Mutation trials on a minibinder against a four helix bundle protein

Target, a four helix bundle protein: MNYESLEVWQRSVEVSVRVYQLLEGTRDFGFKDQICRSAVSVPSNIAEGCERIHSKEKINFLSIAKGSVGELKTQLIIGQRIGHIAQKDANQLTTECETISRMIGALITHNKKRMN

Starting minibinder: MSVKEILEAKIKEAEKNGEDPEIIKVLKDALDILEEVIANSPPDPEEYRQSLMAVAQFDILELSKKQQKEAEKILKELDKELKKAVKEAEAAQ

Backbone model:
């Protein structure tokens, strides 16, 4: 199964890469560790959902991915307000998080419909 | 032409061309998700495109490798038309 072809996966990977780049110079290692972990969790759980056979398992991993997007968006806002992330970058990435969240939501709805 | 109308036209084209029934089913299932998305208001065309493509791309992964290659070509052509329609809609605002 080639989840690398999914736009939602590709976009979430690029967000993860951008988060690492933005935090490269931070001395707040605790914040960096938490936000980078949340960012990577998004594409990781999308891929895991794709690899599962049953809709119930797909929904579980997609739900974790969607939760991780919410965590990441929150951390981007916090990072901007404490001065770790420039406002322009935080705005771009939170907007992208909203897009990714909608796409994951559509996948969850679709898979729930297939169970019924 | 709306996102929904473009998808409906693509389904009719695929049926006329005798495309793989399982690929046609992917497109029809994506159309069903759009109906659930639009229940409350006219949707933003780009949000429509993103949801439709996410569902269709996800479903083709369950097909055989040969079917995936065929479906990917169809989805790329569809997405090209959808992106053009979205740009035209945004320019009219």

Nothing here was measured: every structure and every effect on binding is a computed prediction.

Trial 1 made the mutation L61S in helix 3 of the binder. The leucine lay against the target's N-terminal residues M1, N2, Y3 and L6, and also reached its C50. The mutation was predicted to weaken binding, so the starting design remained the incumbent, the design on which the next trial was built. Of those target residues, the serine packed against only N2. A small polar side chain probably could not cover the largely nonpolar patch that the leucine had occupied.

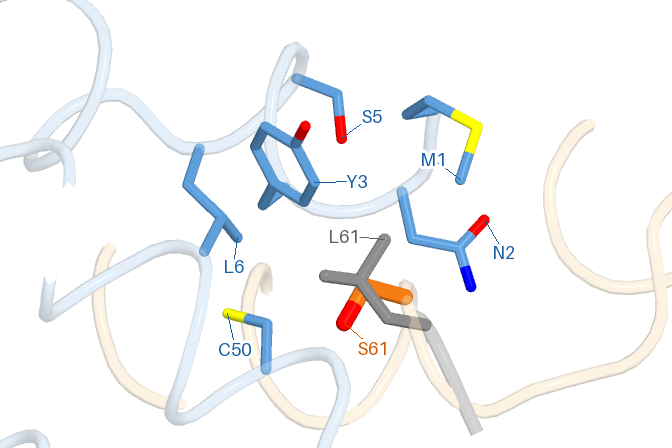
L61S near target M1, N2, Y3, L6 and C50, with the old side chain in gray, the new one in orange and the target's residues in blue. Throughout, dashed lines are the polar contacts of just the one model drawn; a bond that most other predictions lack is treated as absent in the text.

Trial 2 combined R49K+Q57I, both in helix 3. Binder R49 formed a salt bridge with target E7 while sitting near the like-charged R11, and binder Q57 rested on target L6 and hydrogen-bonded to the backbone of E7. The variant was expected to be a far weaker binder and was dropped. It could not be placed reliably on the target, so there were no new contacts to interpret. Isoleucine cannot make the side-chain hydrogen bond of glutamine, and lysine has less reach than arginine, so either mutation may have contributed.

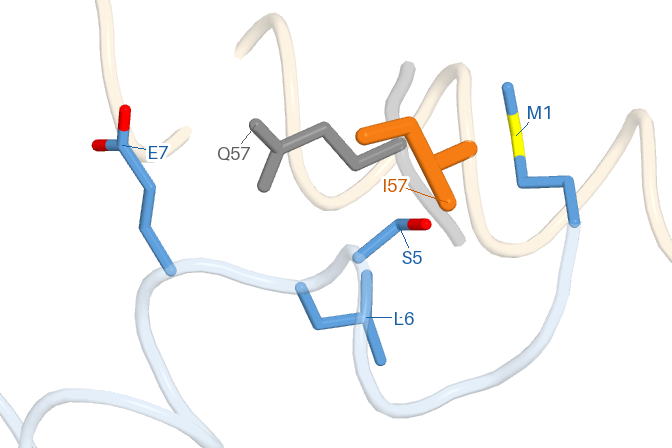
Q57I with target M1, S5, L6 and E7.

Trial 3 tested A54K, at a helix 3 alanine that nestled against target M103 and L107. This was predicted to weaken binding greatly, and the alanine stayed. The bound arrangement was again too uncertain to read. A plausible explanation is that a long, charged side chain did not fit where a methyl group had met a hydrophobic surface.

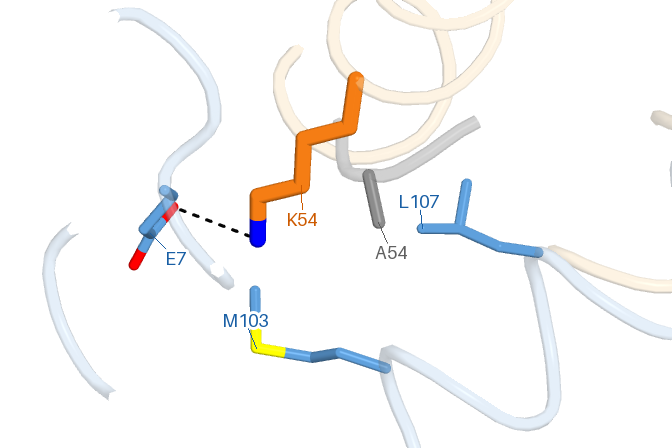
A54K with target E7, M103 and L107.

Trial 4 introduced E72P in helix 4, where the glutamate only grazed target S5. Predicted binding was about the same, and the incumbent stood. The proline made no consistent contact with the target, while binder A54 lost its packing with target L107 and binder L61 with target C50. Proline often disrupts a helix, but it was apparently tolerated at this peripheral position.

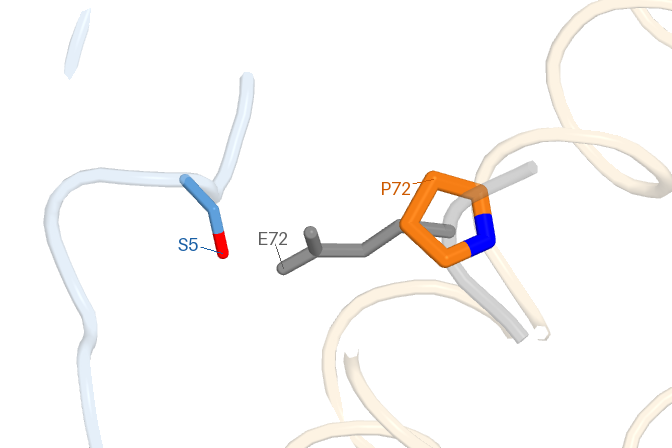
E72P beside target S5.

Trial 5 shortened an acidic side chain in helix 3 with E47D. The glutamate lay along target R102 and formed a salt bridge with it. The variant was expected to bind about as well as the incumbent and was not adopted. Aspartate preserved both the packing and the salt bridge, which suggests that the length of the acid mattered little.

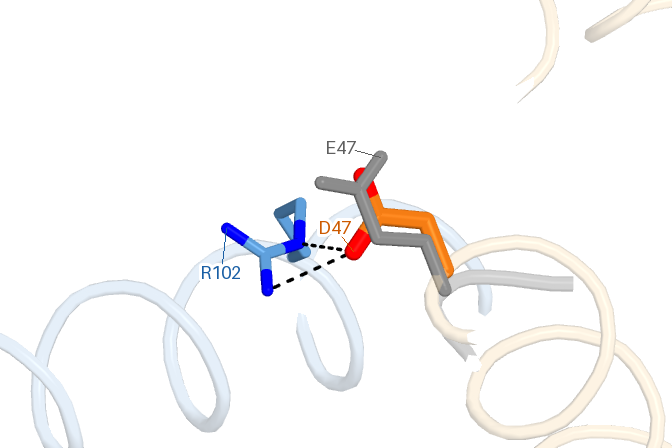
E47D beside target R102.

Trial 6 lengthened an acidic side chain in helix 2 with D32E, at a residue in marginal contact with target K113. No real change in binding was predicted, and D32 was retained. The glutamate likewise only brushed K113, so the added length seemed to bring no useful interaction.

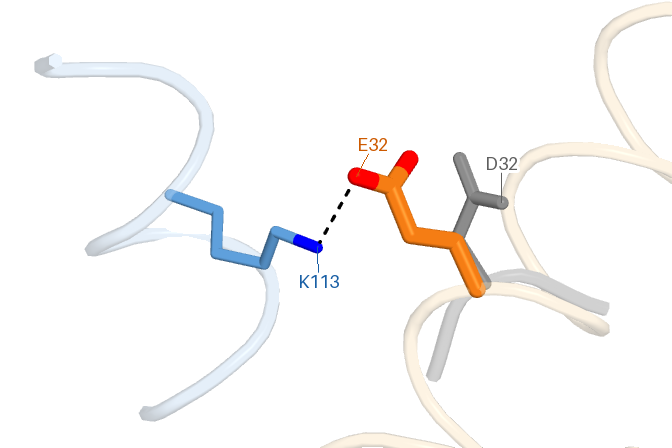
D32E beside target K113.

Trial 7 paired E36I+E62D. Binder E36, in helix 2, leaned on target K113 and formed a salt bridge with it, and binder E62, in helix 3, formed a salt bridge with target R114. The pair left predicted binding essentially unchanged and was not carried forward. I36 made only light contact with target T109 and K113, as did D62 with target K58 and R114, and binder L61 came away from target Y3. The lost salt bridges were probably worth little, as is common for charge pairs exposed to water.

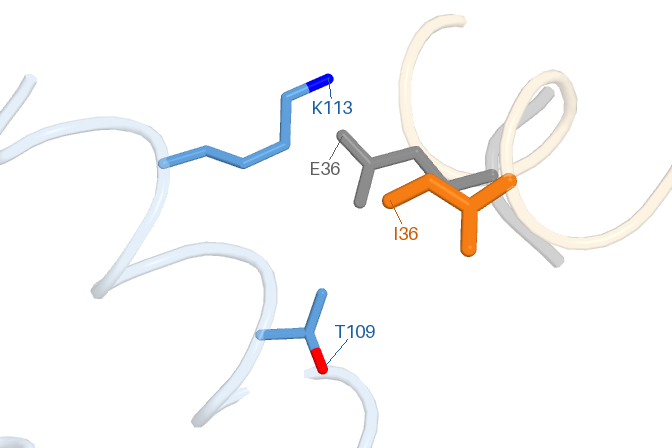
E36I with target T109 and K113.

Trial 8 made S51L+Q68K. Binder S51, in helix 3, only skimmed target R102 and A106, and Q68, in helix 4, had no lasting contact with the target. The variant was expected to be a stronger binder and became the incumbent. L51 packed against target R102 and M103, whereas K68 just reached target N2. Elsewhere, binder I33 gained packing with target K113 and binder F58 with N111, while binder A54 lost it with L107 and binder L61 with Y3. Leucine covering the methionine and the aliphatic stem of the arginine is the likelier source of the gain, although neither mutation was tried alone.

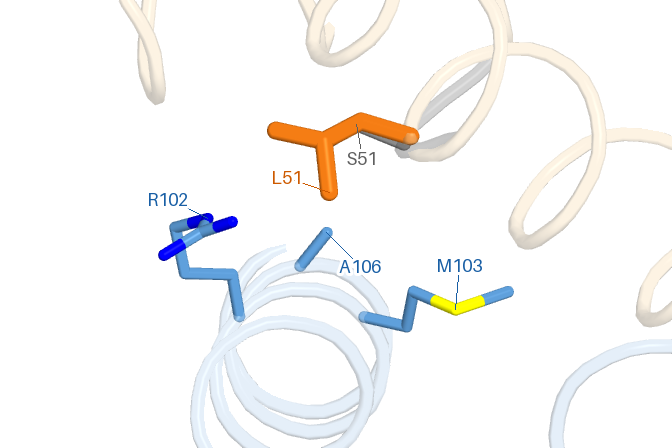
S51L with target R102, M103 and A106.

Trial 9 applied I33D+Q57V to this incumbent. Binder I33, in helix 2, sat against target T109, H110 and K113, and binder Q57 still touched target L6 and hydrogen-bonded to the backbone of E7. Together the mutations were predicted to weaken binding greatly, and both were discarded. D33 hydrogen-bonded to target H110, packed against H110 and K113, and formed salt bridges with K113 and R114. V57 lay against target S5 and L6 without the backbone hydrogen bond. Among other shifts, binder D32 paired with target K113, and binder A54 lost its packing with target M103. The new charge pairs may have failed to make up for the missing hydrophobic side chain, the missing backbone hydrogen bond, or both.

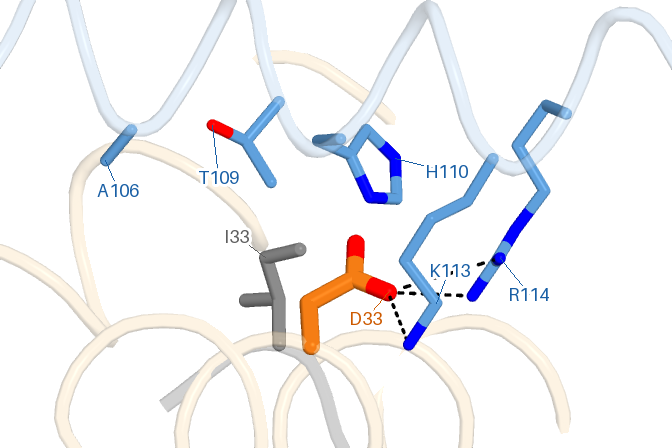
I33D with target A106, T109, H110, K113 and R114.

Trial 10 used L51G to remove the helix 3 side chain that covered target R102 and M103. The result was expected to be a much weaker binder, so the leucine stayed. Glycine kept only a faint contact with target A106, and binder V37 no longer packed against target T109. This supported the value of nonpolar bulk at binder position 51, though glycine's tendency to destabilize helices may have added to the loss.

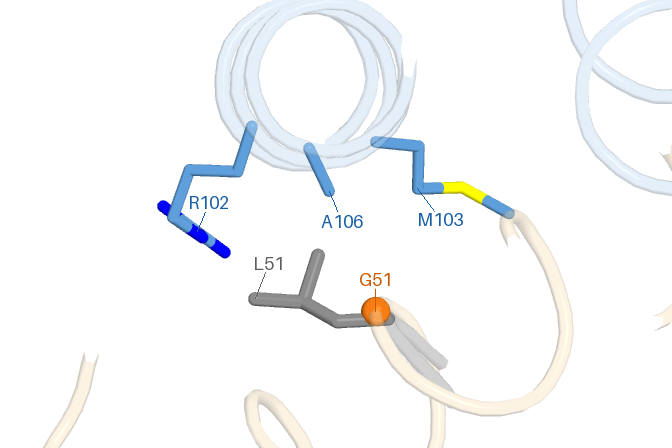
L51G with target R102, M103 and A106.

Trial 11 tested E47L, replacing the helix 3 glutamate that packed against target R102 and paired with its charge. The mutation was predicted to strengthen binding greatly, and it joined S51L+Q68K in the incumbent. Leucine kept the packing on R102 without the salt bridge. Binder D29 gained contact with target H110, and binder R49 was no longer close to target R11, while binder E36 and V37 lost packing with target K113 and T109, respectively. Since aspartate had kept the salt bridge for no predicted gain, the stem of R102 was probably more useful here as a nonpolar surface than its tip was as a charge partner. Leucine also costs less to remove from water than an acid does, but the contacts alone did not explain the size of the effect.

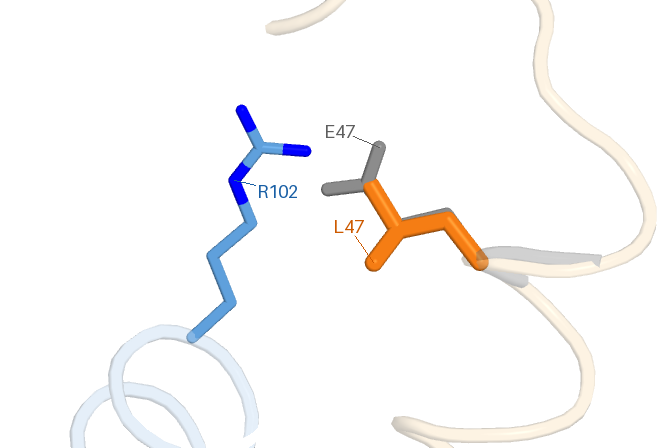
E47L beside target R102.

Trial 12 combined E36Q+R49K. In the incumbent, E36 in helix 2 held its salt bridge to target K113, and R49 in helix 3 made only a glancing contact with target E7. This variant was expected to be a far weaker binder and was set aside. Q36 lightly touched target T109 and K113, K49 had no stable target contact, and binder I33 lost its packing with K113. Losing the E36 salt bridge had been tolerated in trial 7, and R49K had also been part of the large predicted loss in trial 2. Suspicion therefore fell on R49K, but it was never isolated, and the arginine's slight contact here offered little explanation.

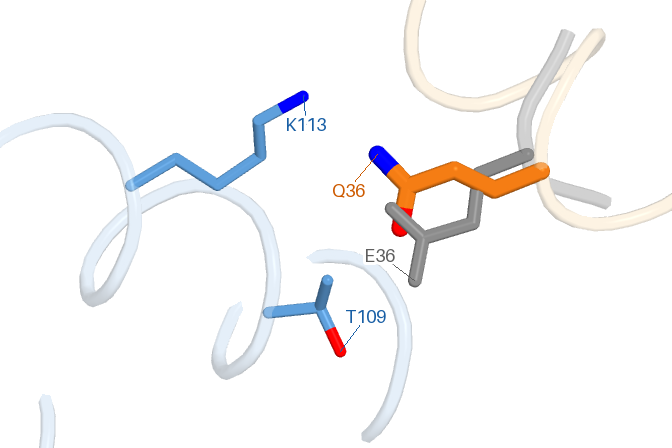
E36Q with target T109 and K113.

Trial 13 made E36D alone, shortening the helix 2 acid that paired with target K113. Binding was predicted to stay about level, and the incumbent kept E36. The aspartate still formed the salt bridge. Taken with trial 7, this suggested a fairly permissive position.

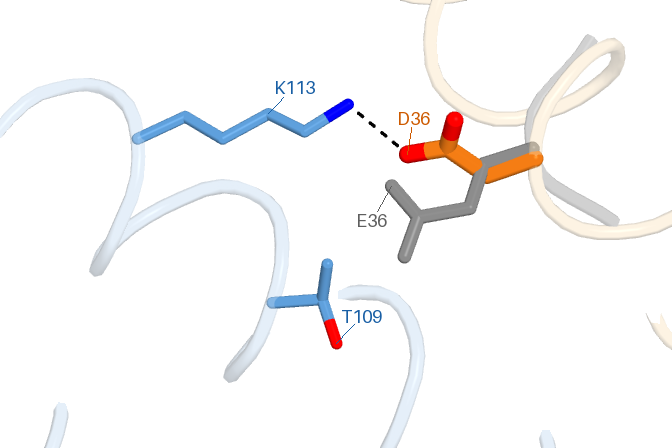
E36D with target T109 and K113.

Trial 14 tried L61S on the current incumbent, in which the helix 3 leucine contacted target N2, Y3, L6 and C50. The mutation was predicted to weaken binding sharply and was rejected. The serine packed only against target M1. As in trial 1, the likely cause was the loss of hydrophobic coverage near the target's N-terminus, which the leucines added at binder positions 47 and 51 had apparently not made dispensable.

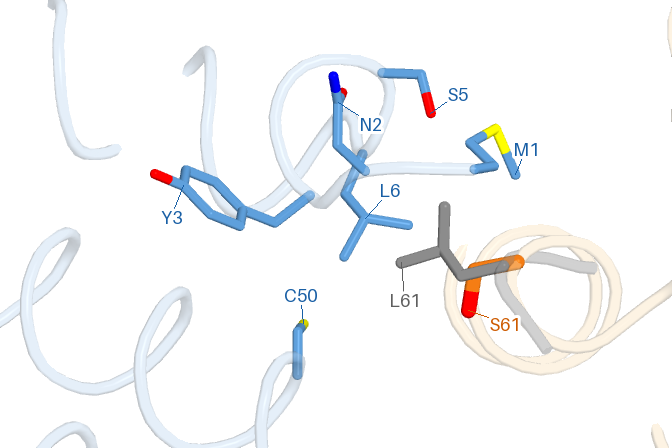
L61S with target M1, N2, Y3, S5, L6 and C50.

Trial 15 introduced Q50D in helix 3, where the glutamine had only loose contact with target R11, T99 and M103. The variant was expected to be a stronger binder and took over as the incumbent. D50 formed a salt bridge with R11 and packed against T99 and M103. It also sat near the like-charged target E7, and binder R49 was once more close to target R11. The new salt bridge and closer fit presumably outweighed those repulsions.

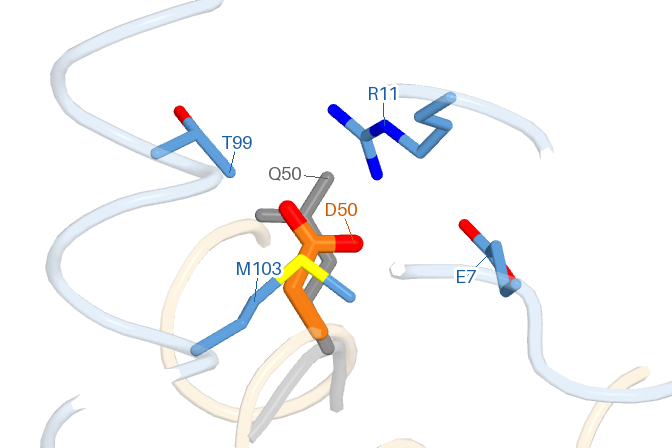
Q50D with target E7, R11, T99 and M103.

Trial 16 paired V37D+D50F. Binder V37, in helix 2, just reached target R102, while binder D50 paired with target R11 and rested on T99 and M103. The combination was predicted to weaken binding by a wide margin, leaving the incumbent in place. D37 found no steady partner on the target. F50 packed against R11, T99 and M103 but could not form the salt bridge. Binder R49 also lost its salt bridge to target E7, although binder Q57 regained packing with target L6. Disruption of the charge pairing around target E7 and R11 is a plausible cause, but replacing a nonpolar helix 2 residue with an acid may also have been costly.

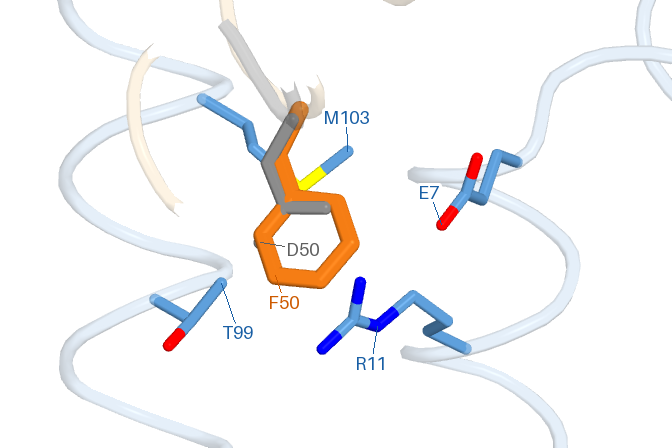
D50F with target E7, R11, T99 and M103.

The best design overall was the incumbent from trial 15, carrying E47L+Q50D+S51L+Q68K. It was expected to be a far stronger binder than the starting design, and its interface was modelled with confidence.

Final design: MSVKEILEAKIKEAEKNGEDPEIIKVLKDALDILEEVIANSPPDPELYRDLLMAVAQFDILELSKKQKKEAEKILKELDKELKKAVKEAEAAQ

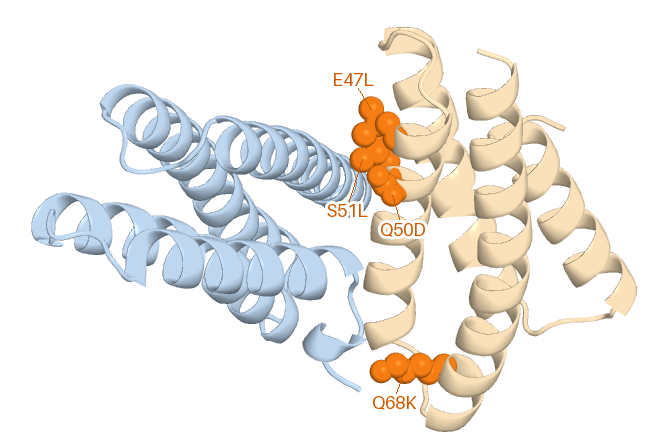
The whole final complex, with the target in pale blue, the binder in pale orange and the side chains that differ from the start as orange spheres.

For this target, the predictions favored a binder whose helix 3 presented a long nonpolar face. Leucines at binder positions 47 and 51 covered target R102, with L51 extending to M103 and A106. Binder position 54 suited a small side chain against target M103, and position 61 a leucine against the target's N-terminal residues and C50. Binder V55 lay on target A106 and H110, and binder F58 on target C50, K58, L62, L107 and N111, though neither was varied.

Around that face, the predictions favored an aspartate at binder position 50 opposite target R11. They also supported keeping the binder's hydrophobic I33 against target T109, H110 and K113, its Q57 as a hydrogen-bond partner for the backbone of target E7, and its R49 beside that residue's charge, although this evidence came only from paired mutations. Binder D59 engaged target H110 and R114 but went untested, while the salt bridges from binder E36 and E62 appeared dispensable. The mutations to avoid, by these predictions, were serine at binder position 61, glycine at 51 and lysine at 54, and, less certainly, acids at 33 or 37, lysine at 49, phenylalanine at 50 and branched nonpolar residues at 57.